# Point mutations in a nanobody against a Fis family transcriptional regulator

Target, a Fis family transcriptional regulator from Alteromonadales: MRKSDKKLDNQIVKALTQVCHSALEDIDGFEWLTHTVNFDNFPESLKVVCIFDRNAKLAHYLKSDNKDSLTLMITKSLVDIGVELKNAQNQIELDSEENCTLYHGGNWRKRLA

Starting nanobody, numbered sequentially along the chain: QLQLVESGGGLVQAGGSLRLSCTASGRTGRMGWFRQGPGKEREFVARIGRSGTTTYYADSVKGRFTISRDNAKNTLYLQMNSLKSEDTAVYYCAANPPFVVMDPDEFDSWGKGTRVTVSS

In silico complex, binder last:
Amino acid sequence: MRKSDKKLDNQIVKALTQVCHSALEDIDGFEWLTHTVNFDNFPESLKVVCIFDRNAKLAHYLKSDNKDSLTLMITKSLVDIGVELKNAQNQIELDSEENCTLYHGGNWRKRLA
Amino acid sequence: QLQLVESGGGLVQAGGSLRLSCTASGRTGRMGWFRQGPGKEREFVARIGRSGTTTYYADSVKGRFTISRDNAKNTLYLQMNSLKSEDTAVYYCAANPPFVVMDPDEFDSWGKGTRVTVSS
Repeated sequence: MRKSDKKLDNQIVKALTQVCHSALEDIDGFEWLTHTVNFDNFPESLKVVCIFDRNAKLAHYLKSDNKDSLTLMITKSLVDIGVELKNAQNQIELDSEENCTLYHGGNWRKRLA
Repeated sequence: QLQLVESGGGLVQAGGSLRLSCTASGRTGRMGWFRQGPGKEREFVARIGRSGTTTYYADSVKGRFTISRDNAKNTLYLQMNSLKSEDTAVYYCAANPPFVVMDPDEFDSWGKGTRVTVSS
């Protein structure tokens, strides 16, 4: 990883940490998020995956009036550091610990590959 | 600067039980237990989500071990039942902060470990 890529990755982590802070307060069932990126295809390769604890909580969020709040917060936080997602709807994903257990035996590296 | 301190390790006969505890110095997100047996690589045992409702276990301990947490006490537990000689290891507590997870199969903070010896 190049030094400039590491600096940018650190900026992304910092911006997304603010989103986590808000999501933990405001979104029932939100647990954590992570990102993956290949800087040779940036920003198109950037994925942000938001993890809920259970599928019932995820389903409740998706049916709520606030179903876009994670996408909006993430998009804004990234724009604030000069990162514009090309297709936020495909680059911001929702998932759950329950799904990882069910389909990939709890192995997130395998599930996010 | 999150500190994790394990306790509850010791010597136990095969078939017996032990309960491990891990006290964190502050708020944590996900937490987990790992172990390292003699001459082996460190291996995953169990993890638990921030709220304590979602758990995941390695196949080798499923049905015998129970992970739980008490967030009011910043404490993680591992109840180990039906212990086998293969469970002999140093057990490590691990935690992430409650925010972004850099590698979801890795943990940011680690305890120094507590030794469990299962005699046959």

All structures and effects described here came from structure prediction, and binding was never measured.

## R30G

Binder Arg30, in CDR1, rested against target Trp32. Its mutation to glycine was predicted to be harmful. The model could not place the new residue reliably, but losing the side chain probably removed useful cover for the indole ring.

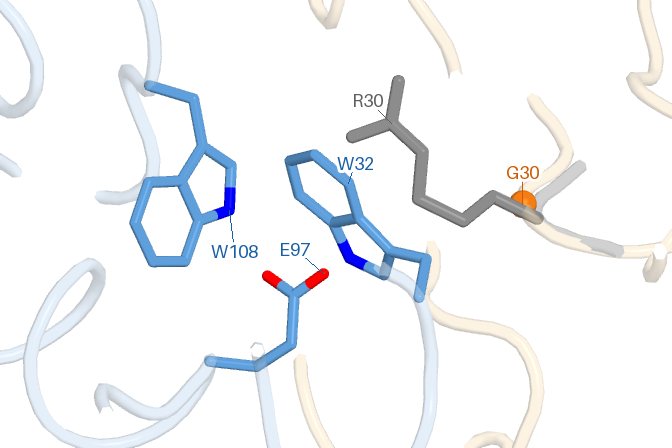
R30G near target Trp32, Glu97 and Trp108, with the old side chain in gray, the new residue in orange and target residues in blue. In every panel, a dashed line is a polar contact in that particular model; a bond that most other predictions lack is treated as absent in the text.

## T53L

In CDR2, binder Thr53 formed a hydrogen bond with target Asp53. Leucine was predicted to be harmless but offered no gain and was not kept. Its backbone bonded to target Arg54 instead, and several CDR3 contacts shifted, which may have offset the loss of the hydroxyl.

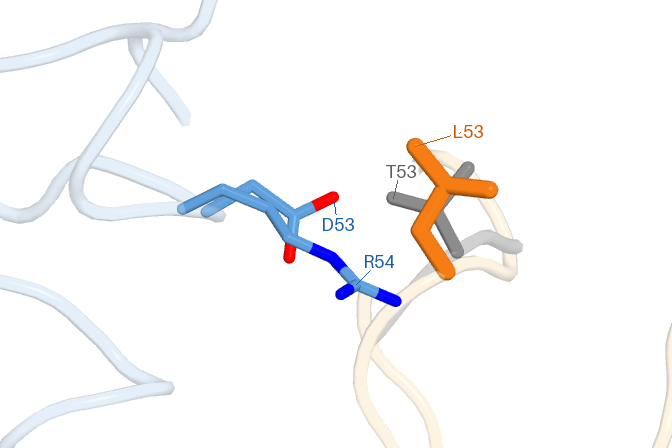
T53L beside target Asp53 and Arg54.

## G49H

Binder Gly49, also in CDR2, only grazed target Glu31. The histidine candidate scored far below the parent sequence. Its geometry was uncertain, although a bulky ring may not fit where the loop approaches the target.

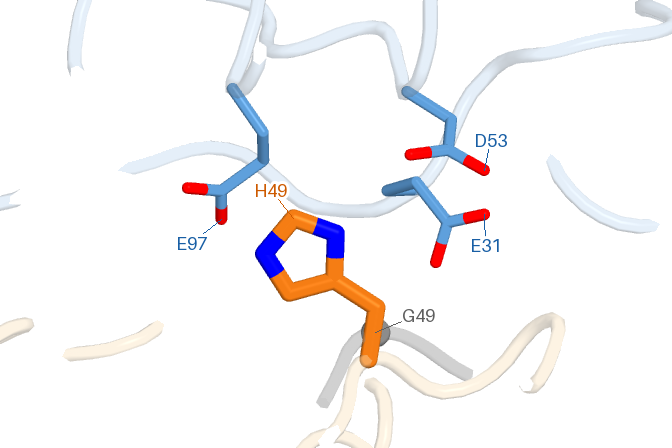
G49H with target Glu31, Asp53 and Glu97.

## P104F

Pro104 in the binder's CDR3 lay against target Trp32 and Trp108. Phenylalanine was predicted to weaken binding. No dependable pose emerged, but proline's compact ring and restrained backbone may suit these tryptophans better than a large aromatic group does.

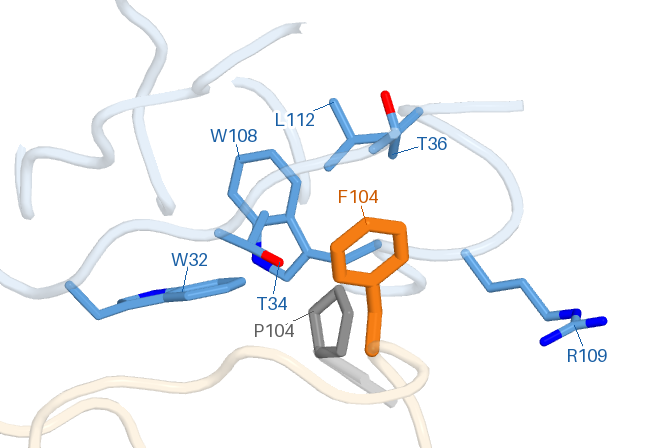
P104F among target Trp32, Thr34, Trp108 and neighboring residues.

## V101L

Binder Val101, in CDR3, packed against target Trp32 while its backbone formed hydrogen bonds with target Leu33 and Thr34. Leucine was predicted to strengthen binding, and V101L entered the parent sequence.

Leu101 kept all of these contacts. Elsewhere, binder Pro104 reached target Thr34 and binder Asp105 gained a salt bridge to target Arg109, while binder Arg47 lost its bridge to target Glu97. The longer side chain may have seated the loop better without disturbing its backbone pairing.

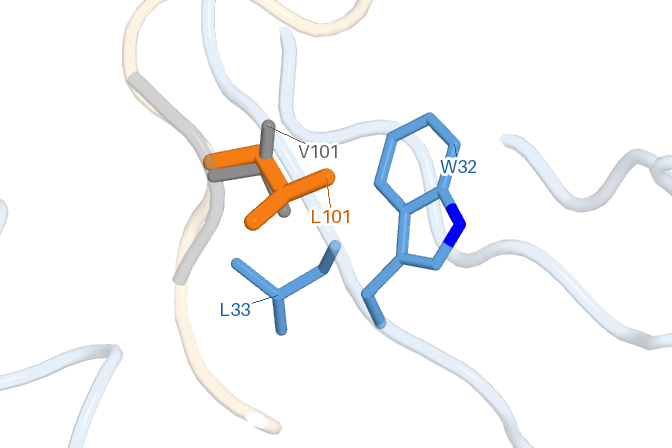
V101L next to target Trp32 and Leu33.

## R47H

In the new parent sequence, binder Arg47, at the base of CDR2, made only marginal contact with target Gly106. Histidine was predicted to be severely damaging. It could not be positioned with confidence, and so faint a contact does not explain the loss. Arginine's reach and charge may matter, given its earlier bridge to target Glu97.

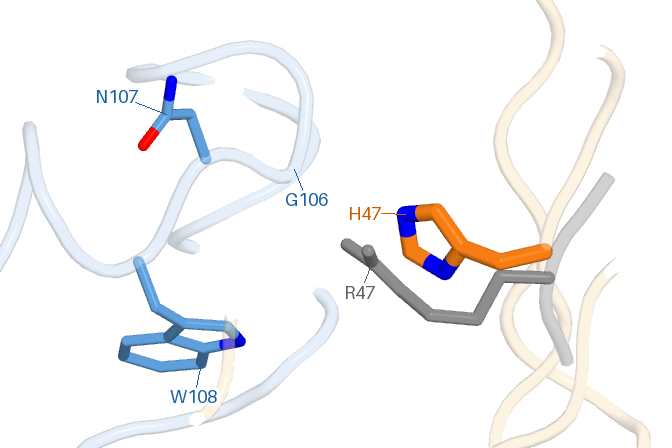
R47H near target Gly106, Asn107 and Trp108.

## P104L

Binder Pro104 now touched target Trp32, Thr34 and Trp108. With leucine in its place, the candidate scored far below the parent sequence. The new contacts were unresolved. Together with the phenylalanine result, this suggested that hydrophobicity cannot substitute for proline's shape and rigidity.

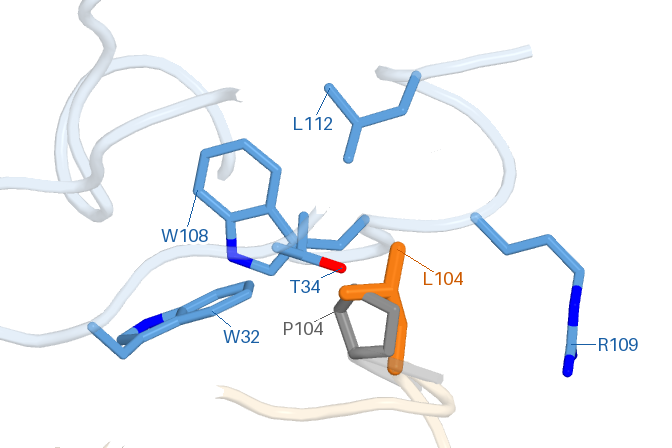
P104L with target Trp32, Thr34, Trp108, Arg109 and Leu112.

## D103I

Binder Asp103, in CDR3, formed a salt bridge with Arg109 on a target helix. Isoleucine was predicted to weaken binding greatly. The model gave no trustworthy placement, but a nonpolar side chain cannot pair with arginine's charge, which was a likely cause.

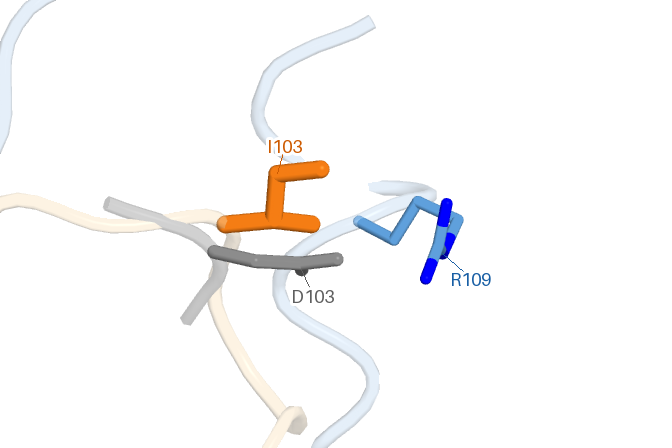
D103I and target Arg109.

## G49S

This candidate put serine at binder Gly49, which lay just within reach of target Glu31. The mutation was predicted to be advantageous and was carried forward with V101L.

Ser49 formed a hydrogen bond with target Asp53. Binder Arg47 also recovered its salt bridge to target Glu97, and binder Thr54 gained a hydrogen bond to target Arg54. Serine appeared small enough to fit while offering the acidic surface a hydrogen-bond donor.

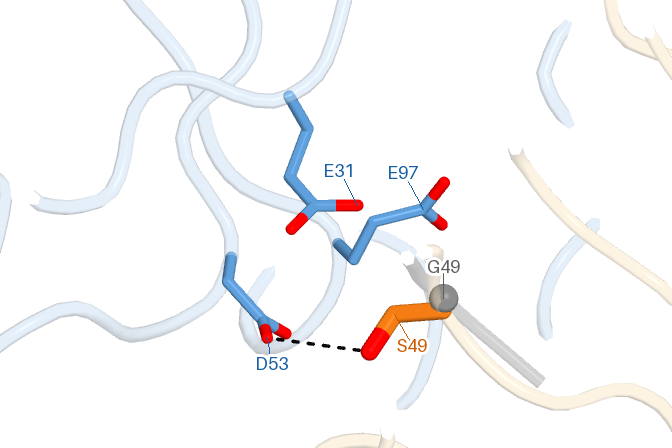
G49S among target Glu31, Asp53 and Glu97.

## L101G

Binder Leu101 covered target Trp32 and bonded through its backbone to target Leu33 and Thr34. Glycine was predicted to be very harmful. The residue kept no stable contact with the target, and binder Met102 left target Val13. A few contacts formed elsewhere, but the side chain seemed necessary to hold this stretch of backbone against the target strand.

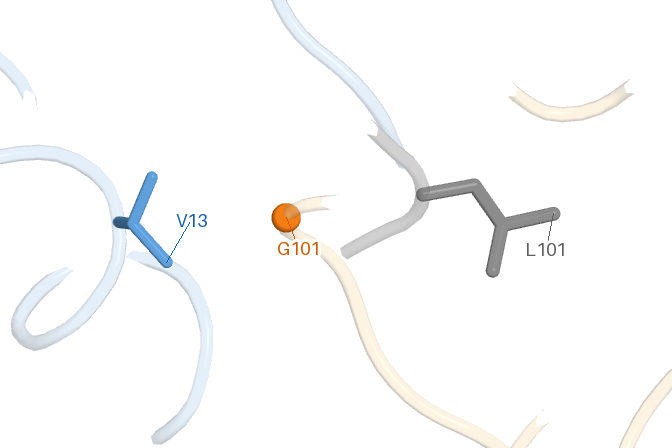
L101G near target Val13, with the old binder superimposed on the new pose.

## S51E

Binder Ser51, in CDR2, hydrogen-bonded to target Asp53 and, through its backbone, to target Glu31. Glutamate was predicted to be tolerated, and the parent sequence stayed unchanged. The backbone bond survived, but the new carboxylate sat close to target Glu31, which lost a salt bridge to binder Arg50. A new backbone bond from binder Thr54 to target Asp53 may have compensated.

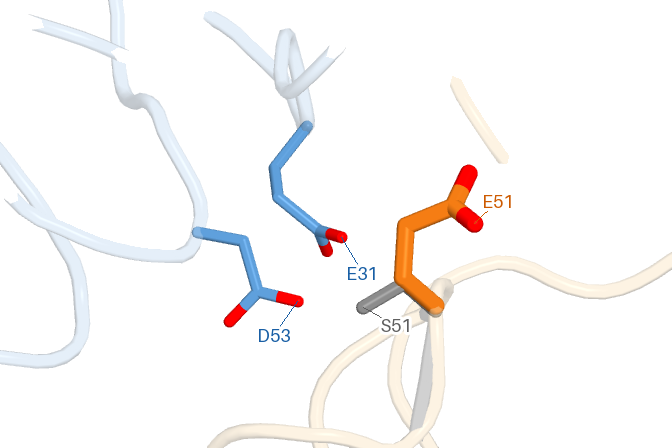
S51E beside target Glu31 and Asp53.

## R30M

By this stage, binder Arg30 both leaned on target Trp32 and formed a salt bridge with target Glu97. The methionine candidate scored below the parent sequence. Met30 merely brushed that glutamate and reproduced neither interaction. As with glycine, the result suggested that arginine's combination of charge and packing surface was useful here.

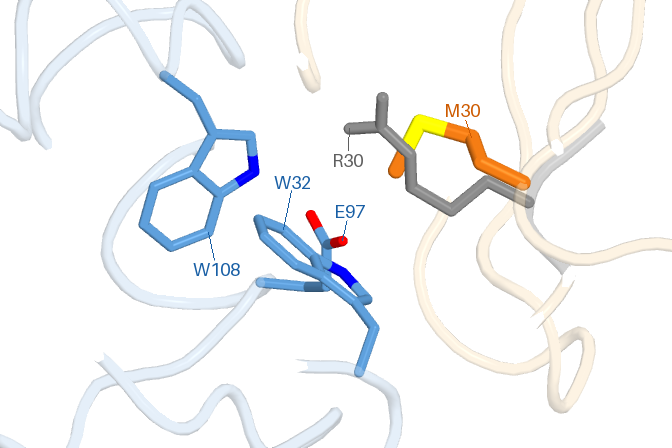
R30M with target Trp32, Glu97 and Trp108.

## T54K

Binder Thr54, in CDR2, hydrogen-bonded to target Asp53 and Arg54 and packed against target Glu97. Lysine was predicted to be highly damaging. Its position remained uncertain, but a long, charged chain probably could not reproduce threonine's short-range bonds.

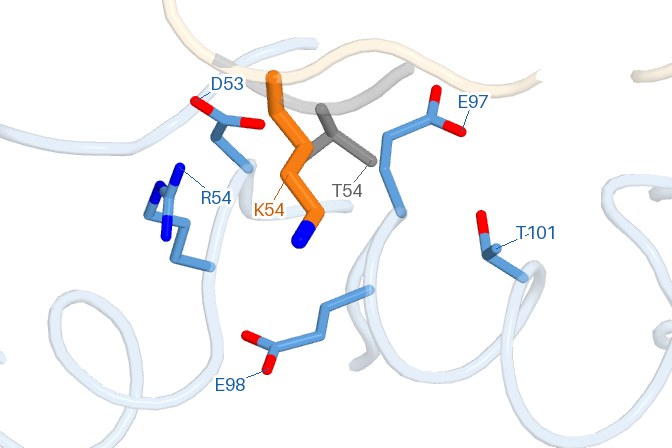
T54K near target Asp53, Arg54, Glu97, Glu98 and Thr101.

## V100M

Binder Val100, in CDR3, nestled between Leu16 and Thr17 of a target helix and Leu33 of a target strand. Methionine scored about level with the parent sequence and was not retained. It touched target Val13, Leu16, Leu33 and His35, suggesting that this largely nonpolar patch accepts a longer side chain without rewarding it.

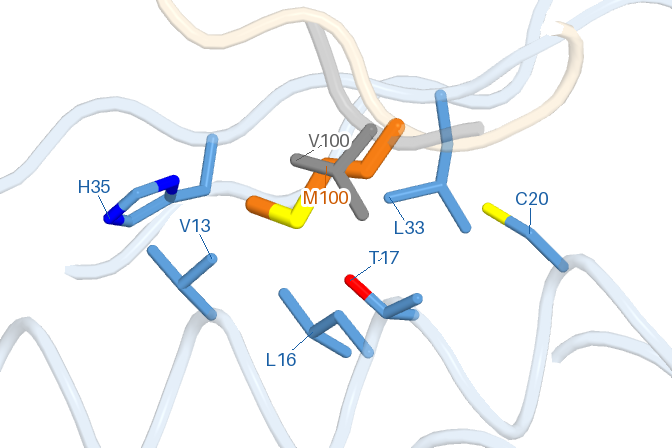
V100M among target Val13, Leu16, Thr17, Cys20, Leu33 and His35.

## F99G

Binder Phe99, in CDR3, lay along a target helix, touching its Thr17, Cys20, His21 and Leu24. Glycine was predicted to be helpful, and F99G joined G49S/V101L in the parent sequence.

The ring's packing was gone, but Gly99 formed a backbone-to-backbone hydrogen bond with target Leu33. Less bulk and more flexibility may have let the loop pair more closely with the strand, outweighing the lost helix contacts.

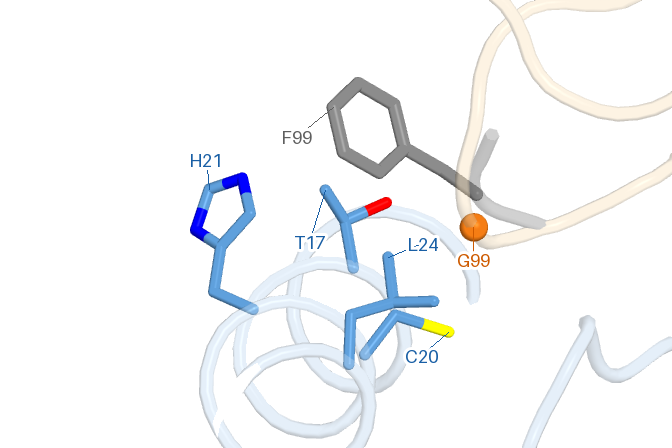
F99G beside target Thr17, Cys20, His21 and Leu24.

## T54R

Binder Thr54 bonded to both the backbone and side chain of target Asp53 and rested on target Glu97. Arginine was predicted to weaken binding. It lay against target Asp53, Arg54 and Glu98, bringing its charge near that of the target's arginine, while binder Ser49 and Tyr56 lost hydrogen bonds. Excess length and charge repulsion could account for both this result and the one with lysine.

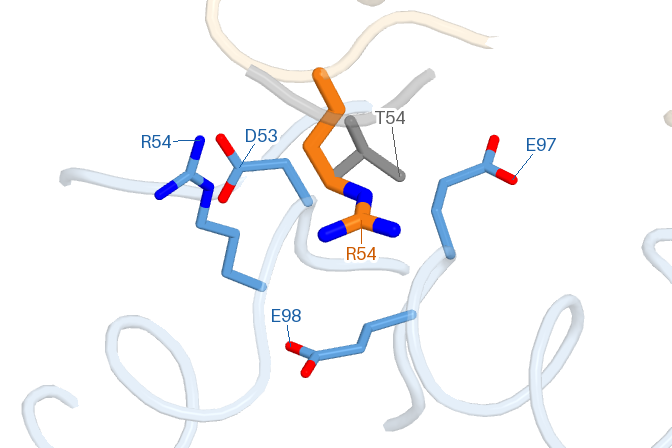
Binder mutation T54R with target Asp53, Arg54, Glu97 and Glu98.

## S49R

Binder Ser49 hydrogen-bonded to target Asp53. The arginine candidate scored far below the parent sequence. Arg49 formed a salt bridge with that aspartate and pressed on target Glu97, but binder Arg30 lost its hold on target Trp32 and Glu97, and binder Arg50 lost its backbone bond to target Glu31. The large side chain apparently made its contacts at the expense of its neighbors.

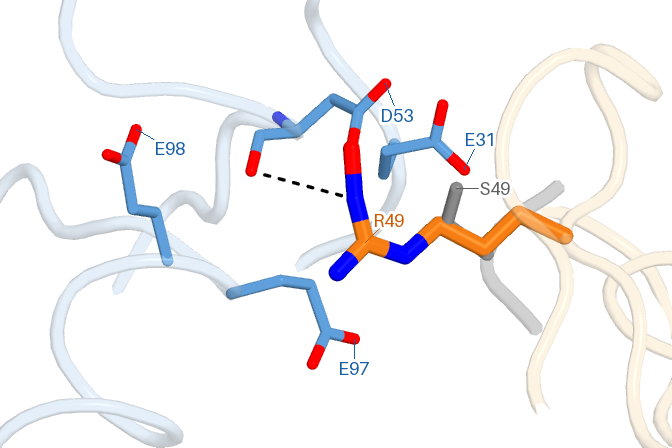
S49R near target Glu31, Asp53, Glu97 and Glu98.

## S49D

Aspartate was also tried in place of binder Ser49, the partner of target Asp53. It was predicted to be harmful. Its carboxylate sat close to target Glu31 and Asp53, and binder Arg50 and Ser51 lost hydrogen bonds to the target. Repulsion probably unsettled the loop even though the side chain was small.

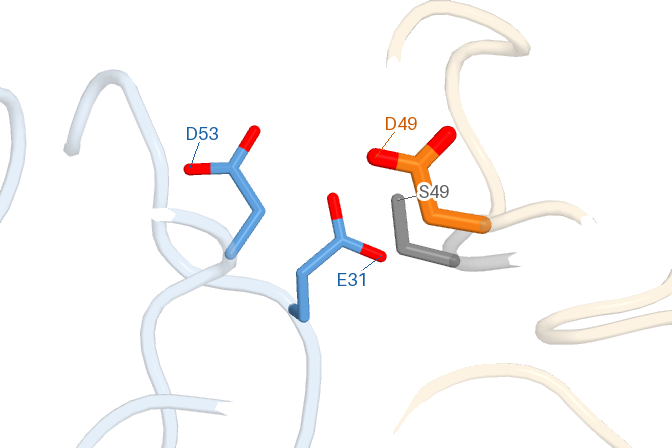
S49D beside target Glu31 and Asp53.

## G49S/F99G/V101L

The best candidate carried G49S/F99G/V101L. It scored far above the starting nanobody, and its interface was predicted with confidence.

Final sequence: QLQLVESGGGLVQAGGSLRLSCTASGRTGRMGWFRQGPGKEREFVARISRSGTTTYYADSVKGRFTISRDNAKNTLYLQMNSLKSEDTAVYYCAANPPGVLMDPDEFDSWGKGTRVTVSS

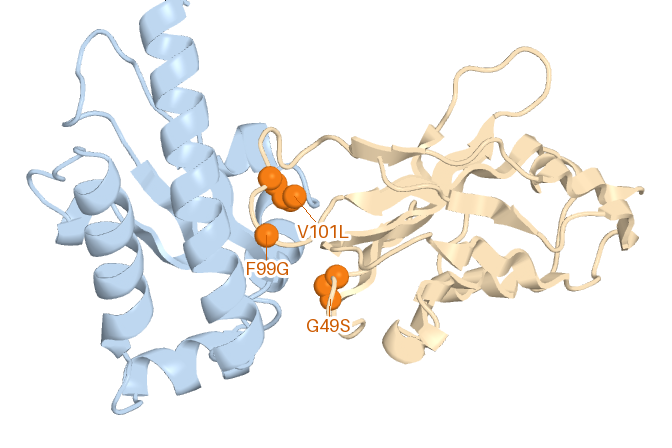
The final complex, with the target in pale blue, the binder in pale orange and G49S/F99G/V101L as orange spheres.

## What the predictions favored

The predictions favored a CDR3 that pairs its backbone with the target strand at Leu33. This was best served by glycine at binder position 99 and by leucine at 101, against target Trp32, with either valine or methionine between them. Farther along, they favored binder Asp103 opposite target Arg109, which binder Asp105 also engaged, and binder Pro104 against target Trp32 and Trp108.

Around target Asp53, the preference was for small, neutral hydroxyl side chains, namely binder Ser49 and Thr54, whereas binder positions 51 and 53 each tolerated the one substitution tried. Arginine was favored at binder positions 30 and 47, both bridging to target Glu97.

On the binder, the predictions argued against bulk or negative charge at 49, long basic residues at 54, glycine at 101, large hydrophobic replacements for Pro104, and giving up the charged side chains at 30, 47 or 103.